# Edits to a minibinder against a Peronospora PA14 domain-containing protein

The target was a PA14 domain-containing protein from Peronospora, possibly a single domain of it: MDPIQFLENVKNFTVEKSFSTWLKKEGYANLRAFLDDESRYQVPQGVDFKNGWTTNCSSAQPIPKNGVFRVSGYLHDGMCTVYIDNKLVSSADNCHDAFPNGAHCIDYSSCNGTCVLSWYWLAERFLKRKYSWQVYKARVHLTTGGKPVDKPTCTPIGASPQ

The starting binder had 77 residues: EEVYRLMQIIMLDDSGVLRFAARGSDGSVRRVRAYSPDVDFLYDLDPDDVEVRLRPDYAIIRTADGRVYELPIISVQ

In silico complex, binder last:
């Protein structure tokens, strides 16, 4: 599985105990702010900086009734976040540990009519005696079908309280 | 027939629609939406150990242990 790689201009953070500490020292409020900062990245051929491997013009799709969003596994240590529009609905400092099946329980109830799910993962790699990182993004357009969305029966991990 | 490397898979579980990207040997990327055979398909799939072939109407995913999945294509970009 290849990342959307944006390896340049970001220092190895092996001196920091966690990436979240490094983010704050660099002046980023959160992982999304860092990963959406175009000044830090070179985008590989065939990759959309904003959407990763997903397309910007995808038609909206129905919200899953079971509330589960899956990715193809977290093979490396690293922080991940999931948003519905601007609401943090899932996160962990290490998604390798927190989501061993790549499955996120998501509370979609903030979605009103249409919304966008945004997924961010920063995979930490140890290569050539240095830590480096690889960036993964996805963006999915969703529709409620004109009806309110119930809360999930599963329990989200790392959602904002609101 | 060109064999693609699987880049990433995402799915909303009960939608029945799987999204993935596949990269050819020339560096070209295809972004595919397809119907999944079932939700459990993803649990057994290692993206690093599969081959992807794209036909006009379906995607073929072949695992290293010889399993073959034919996924009807919704769209390819």
């Amino acid at each position: 599985m290849d990342p959307i790689q944006f390896l340049e201009n970001v220092k190895n953070f092996t001196v920091e105990k966690s990436f979240s500490t490094w983010l704050k020292k660099e002046g980023y409020a959160n992982l999304r702010a860092f990963l959406d900062d175009e000044s830090r990245y070179q985008v590989p051929q065939g990759v959309d900086f904003k959407n990763g491997w997903t397309t910007n013009c995808s038609s909206a799709q129905p919200i899953p009734k079971n509330g589960v969003f899956r990715v193809s596994g977290y093979l490396h240590d690293g922080m991940c976040t999931v948003y519905i529009d601007n609401k943090l609905v899932s996160s962990a400092d290490n998604c390798h540990d927190a989501f061993p099946n790549g499955a996120h329980c998501i509370d979609y109830s903030s979605c009103n009519g249409t919304c966008v799910l945004s997924w961010y993962w920063l995979a930490e790699r140890f290569l050539k005696r240095k830590y480096s990182w690889q960036v993964y993004k996805a963006r999915v357009h969703l529709t409620t079908g004109g009806k309110p969305v119930d809360k999930p029966t599963c329990t989200p991990i790392g959602a904002s309280p609101q | 027939e060109e064999v693609y490397r699987l880049m990433q898979i995402i799915m909303l579980d009960d939608s029945g629609v799987l999204r993935f990207a596949a990269r050819g040997s020339d560096g070209s990327v295809r972004r595919v939406r397809a119907y999944s055979p079932d939700v459990d398909f993803l649990y057994d799939l290692d993206p690093d150990d599969v081959e992807v072939r794209l036909r006009p109407d379906y995607a073929i995913i072949r695992t290293a242990d010889g399993r073959v999945y034919e996924l009807p294509i919704i769209s390819v970009q």

The site centered on the target's Val68–Val71 strand, which paired with the binder's first strand. Nearby lay target Trp53 and a loop bearing Gln61, Pro64 and Asn66. All structures and binding effects described here were computed, not measured. Every edit was to the binder, and each mutant was built from the best design so far and compared with it.

## Alanine 21 to methionine, valine 29 to tyrosine, glutamine 77 to tryptophan

Ala21 grazed target Trp53, Val29 rested against it, and Gln77 lay on target Thr55. Computed against the start, the mutant was negative for binding. No reliable pose emerged; three larger side chains may have crowded this patch.

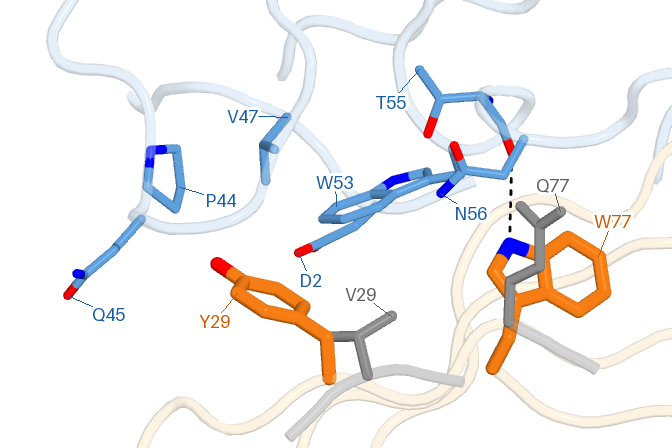
Valine 29 to tyrosine and glutamine 77 to tryptophan by target Trp53 and Thr55, with old side chains gray, new ones orange and target residues blue. Dashes in these pictures mark polar contacts in a single prediction; the discussion ignores those that don't recur across predictions.

## Methionine 7 to glutamate, aspartate 14 to tyrosine, tyrosine 43 to alanine

Met7 touched target Asp2 and Trp53, Asp14 hydrogen-bonded to the target backbone at Lys65 and Asn66, and Tyr43 to target Arg70. Predicted binding went down sharply, leaving the placement uncertain. Glutamate may have repelled target Asp2, while alanine removed a contacting ring.

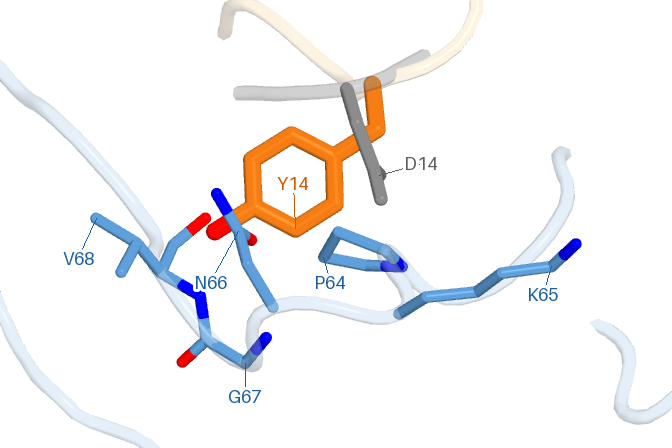
Aspartate 14 to tyrosine, overlaid on the earlier pose by target Pro64–Asn66.

## Arginine 5 to alanine, leucine 6 to methionine, isoleucine 10 to glutamate

Arg5 formed a salt bridge with target Asp2, Leu6 brushed target Met1, and Ile10 leaned on target Phe69. Modelled binding dropped steeply, with no dependable pose. Burying a charge against phenylalanine was a plausible cost, as was losing the salt bridge.

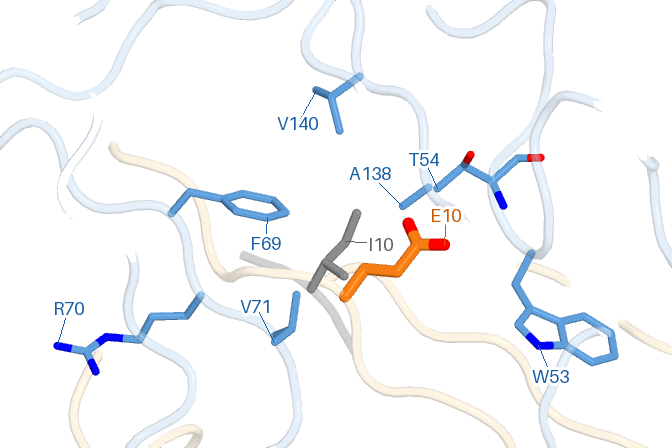
Isoleucine 10 to glutamate, overlaid on the earlier pose by target Phe69 and Val71.

## Aspartate 13 to glutamate, arginine 31 to leucine

Asp13 made a backbone hydrogen bond with target Val68 and a salt bridge with target Arg70; Arg31 bonded to the backbone of target Trp53. The computed verdict was detrimental, and the pose uncertain. Glutamate may have been too long, and leucine's side chain could not hydrogen-bond.

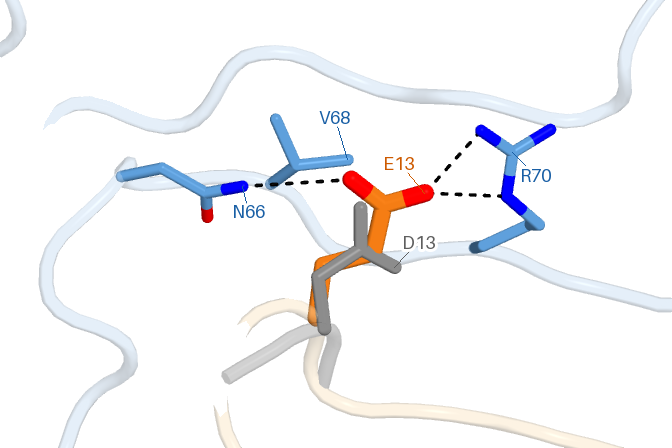
Aspartate 13 to glutamate near target Val68 and Arg70.

## Valine 29 to tyrosine, tyrosine 43 to glutamate

Val29 met target Trp53, and Tyr43 lay against target Arg70. This pair was computed to be negative for binding and gave no clear pose. Any attraction between glutamate and arginine apparently failed to offset the lost ring or the bulk at 29.

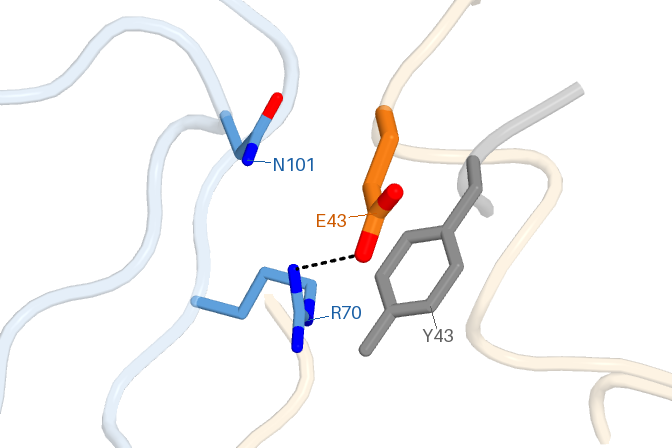
Tyrosine 43 to glutamate near target Arg70 and Asn101.

## Aspartate 14 to leucine, arginine 19 to leucine, glutamine 77 to isoleucine

Asp14 bonded to the target's Lys65–Asn66 backbone, Arg19 to target Gln61, and Gln77 touched target Thr55. Predicted binding went down, and the docking was unsettled. Hydrocarbon side chains probably left polar partners unsatisfied.

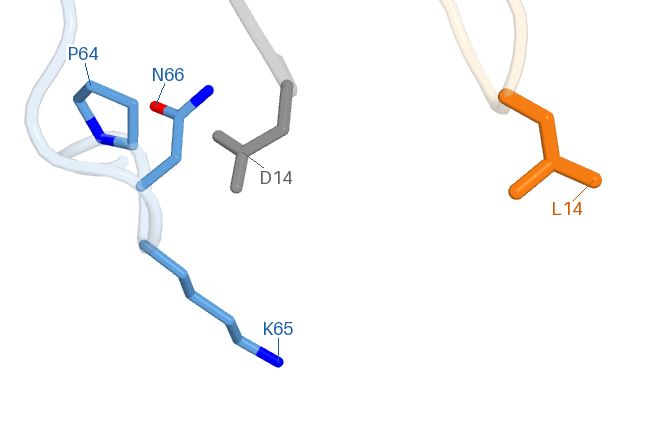
Aspartate 14 to leucine, overlaid on the earlier pose by target Pro64–Asn66.

## Methionine 7 to tyrosine, aspartate 13 to lysine, arginine 31 to asparagine

Met7 and Arg31 both contacted target Trp53, while Asp13 paired with target Arg70. Expected binding dropped greatly, without a trustworthy pose. Lysine facing arginine was one possible cause.

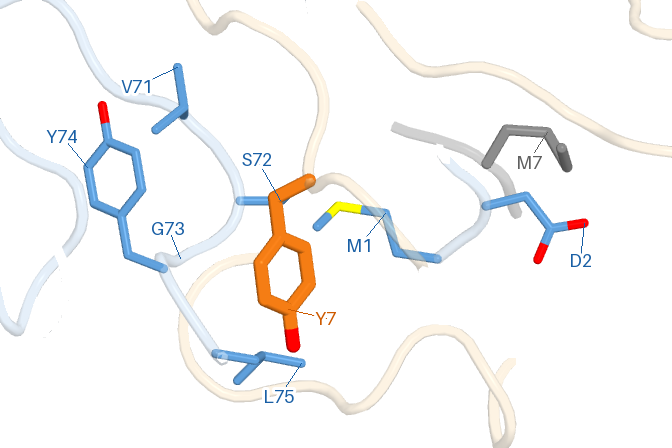
Methionine 7 to tyrosine, overlaid on the earlier pose by target Met1 and Asp2.

## Leucine 6 to methionine, alanine 21 to glutamine, arginine 23 to tyrosine

The old residues only skimmed target Met1, Trp53 and Asp2, respectively. The mutant was predicted to be detrimental and could not be placed reliably. Such light contacts explained little, though position 21 may have lacked room.

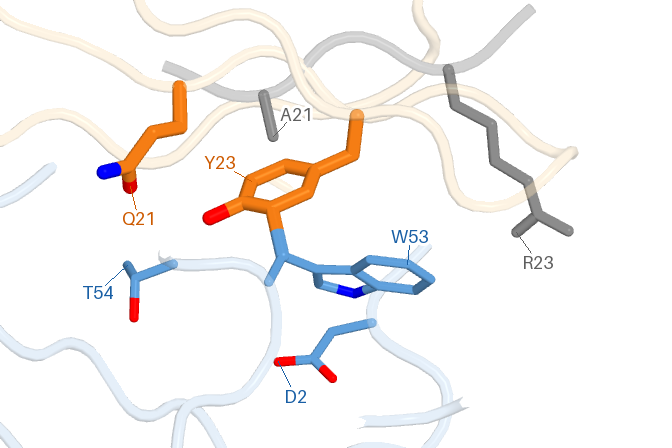
Alanine 21 to glutamine and arginine 23 to tyrosine near target Asp2 and Trp53.

## Alanine 21 to proline, arginine 23 to glutamine, aspartate 48 to glutamate

Ala21 and Arg23 grazed the target, and Asp48 bonded to the backbone of target Met1. The computed effect was negative for binding, with the pose in doubt. Proline, lacking a backbone amide hydrogen, may have disrupted the binder's second strand.

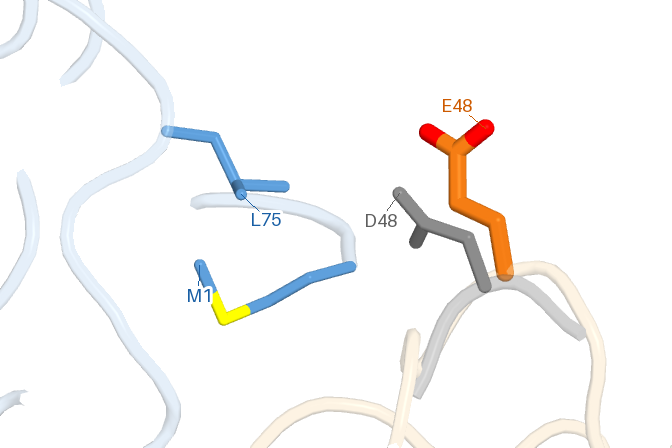
Aspartate 48 to glutamate, overlaid on the earlier pose by target Met1 and Leu75.

## Aspartate 13 to glycine, serine 15 to aspartate, isoleucine 74 to leucine

Asp13 engaged target Val68 and Arg70, Ser15 brushed target Gln61, and Ile74 had no lasting contact. Predicted binding went up greatly, and all three edits were carried forward. Gly13 gave up the salt bridge but kept the backbone bond to target Val68, and Asp14 gained a hydrogen bond to target Asn66. Neither Asp15 nor Leu74 held a target contact. Glycine's flexibility may have let the loop settle, though no edit was tested alone.

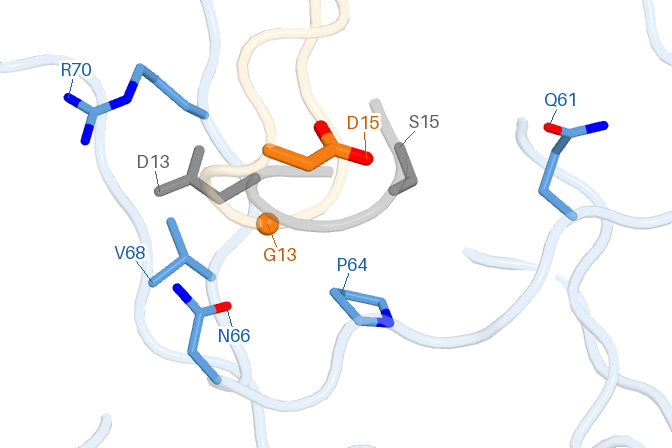
Aspartate 13 to glycine and serine 15 to aspartate near target Asn66, Val68 and Arg70.

## Arginine 19 to proline, tyrosine 43 to phenylalanine, leucine 74 to isoleucine

Arg19 bonded to target Gln61 and Tyr43 to target Arg70; Leu74 made no regular contact. Modelled binding dropped heavily, and no convincing pose remained. Proline was the likeliest cause, removing a hydrogen bond and perhaps distorting the strand.

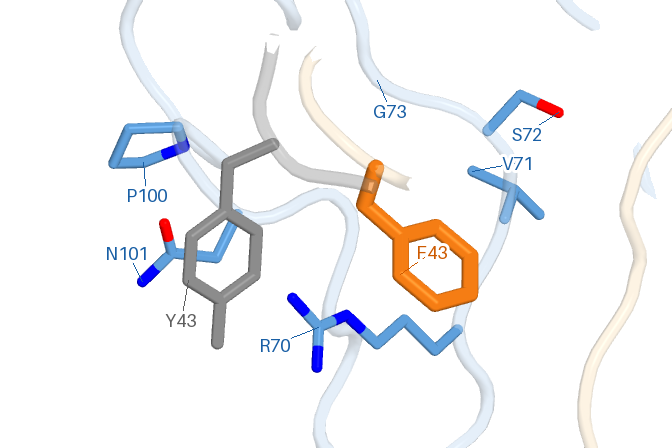
Tyrosine 43 to phenylalanine near target Arg70 and Asn101.

## Leucine 12 to lysine, alanine 21 to valine, arginine 23 to alanine

Leu12 nestled among target Gln61, Pro64, Phe69 and Val140, while Ala21 and Arg23 now rested on target Trp53. The computed verdict was strongly detrimental, with placement uncertain. Lysine probably suited the largely nonpolar pocket poorly.

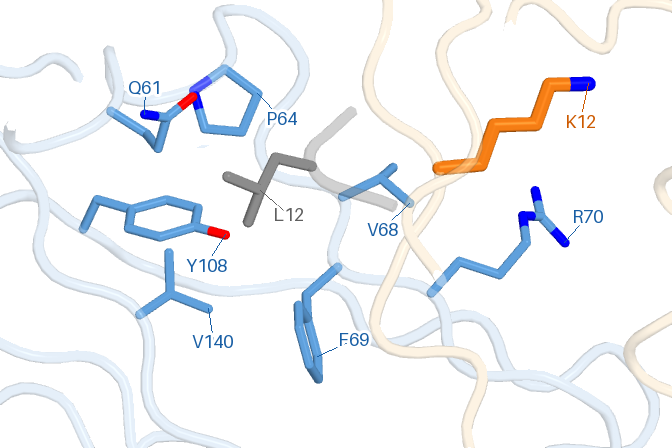
Leucine 12 to lysine, overlaid on the earlier pose by target Pro64, Phe69 and Val140.

## Methionine 7 to arginine, serine 28 to aspartate, arginine 31 to asparagine

Met7 touched target Asp2 and Trp53, Ser28 had no stable partner, and Arg31 contacted target Trp53 and Thr55. This mutant was computed to be positive for binding and became the best design so far. Arg7 lay against target Trp53 and Tyr136 and bonded to the backbone of target Met1. Asn31 bonded to the backbone of target Asn56 and touched target Cys57; Asp28 stayed free. Arginine may have suited the aromatic surface. Asn31 had also appeared in a weaker mutant, so its own contribution was unclear.

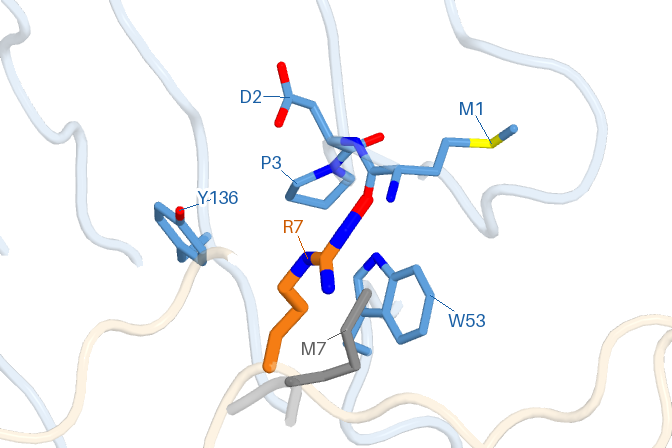
Methionine 7 to arginine near target Met1, Trp53 and Tyr136.

## Arginine 23 to glutamine, arginine 33 to phenylalanine, tyrosine 43 to phenylalanine

Arg23 rested on target Trp53, Arg33 grazed target Gln61, and Tyr43 contacted target Arg70 and Asn101. Predicted binding went up, and the edits were kept. In a shifted pose, Gln23 still met target Trp53, Phe33 pressed on target Gln61, and Phe43 covered target Arg70, Val71 and Ser72. Broader ring packing may have helped. Gln23 and Phe43 had each fared badly alongside a strand proline, suggesting that their companion edits mattered.

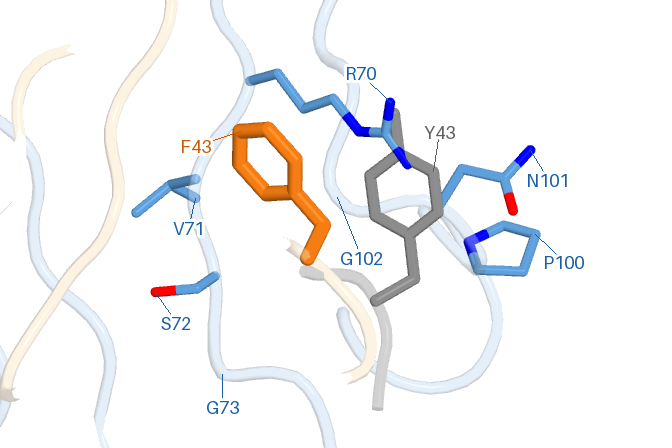
Tyrosine 43 to phenylalanine near target Arg70, Val71 and Ser72.

## Methionine 11 to histidine, phenylalanine 41 to glutamate

Met11 lay against target Arg70 and paired with its backbone; Phe41 had no persistent contact. Expected binding rose, and both edits were retained. His11 kept only the backbone bond, and Glu41 stayed clear of the target. Elsewhere, Gln8 gained contact with target Val71 and Val29 with target Thr55. The edited residues' contacts did not explain the gain.

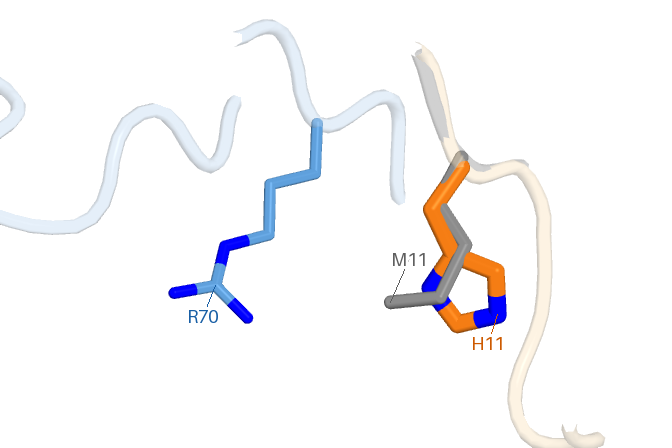
Methionine 11 to histidine beside target Arg70.

## Arginine 7 to glutamine, phenylalanine 33 to tyrosine, valine 39 to alanine

Arg7 leaned on target Trp53, Phe33 on target Cys57 and Gln61, and Val39 skimmed target Arg70. The predicted verdict was severely detrimental, with no firm pose. Glutamine may have covered the tryptophan less well, or tyrosine's hydroxyl may not have fitted.

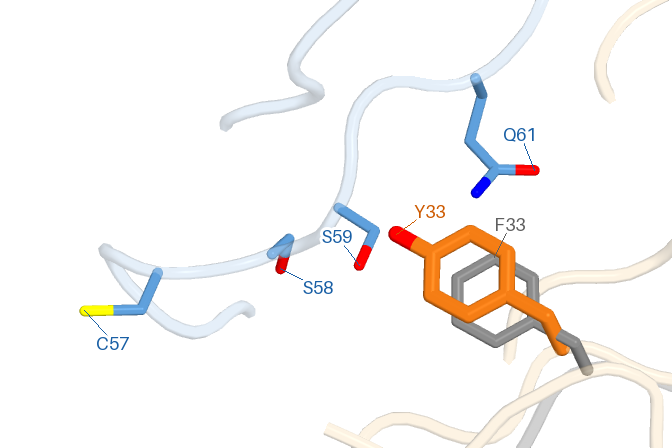
Phenylalanine 33 to tyrosine near target Cys57 and Gln61.

## Glycine 13 to asparagine, glutamine 23 to leucine

Gly13 bonded through its backbone to target Asn66, and Gln23 touched target Trp53. Computed against the best design so far, the pair was strongly negative for binding. Leu23 kept the tryptophan contact, but Asn13 lost the bond and only brushed target Gln61, Pro62 and Pro64. A side chain at 13 probably displaced the loop.

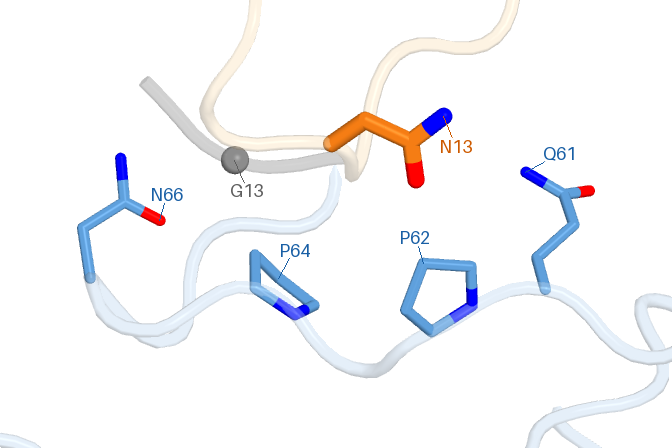
Glycine 13 to asparagine near target Gln61, Pro64 and Asn66.

## What the target asks of a binder

The best design overall was the mutant that introduced His11 and Glu41, with a confidently modelled interface and far better predicted binding than the start: EEVYRLRQIIHLGDDGVLRFAAQGSDGDVRNVFAYSPDVDELFDLDPDDVEVRLRPDYAIIRTADGRVYELPILSVQ

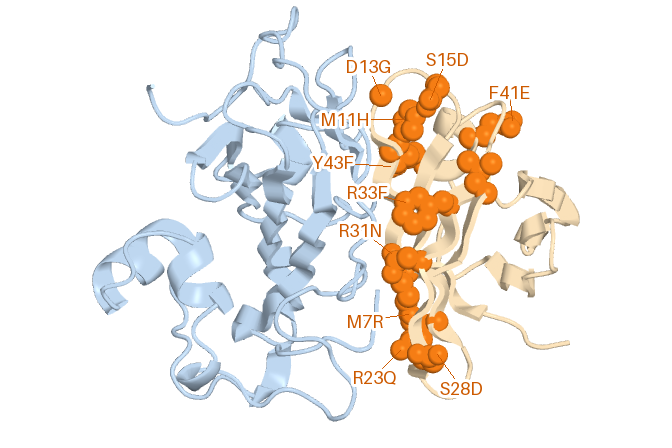
The final complex, with the target pale blue, the binder pale orange and changed side chains as orange spheres.

Because edits came in groups, single-position preferences remain inferences. The predictions favor backbone pairing of binder residues 9 and 11 with target Ser72 and Arg70, nonpolar Ile10 and Leu12 against target Phe69, and flexible Gly13 followed by Asp14 at target Asn66. Around target Trp53, they favor Arg7, Gln8 and Gln23, compact Ala21 and Val29, and hydrogen-bonding Asn31. Arg19 and Phe33 suit target Gln61, Phe43 and Asp40 suit target Arg70, and polar Gln77 reaches target Ser59. They argue against charges at 10 or 12, prolines in the second strand, added bulk at 21 or 29, large uncharged replacements at 14, and any of the side chains tried at 13.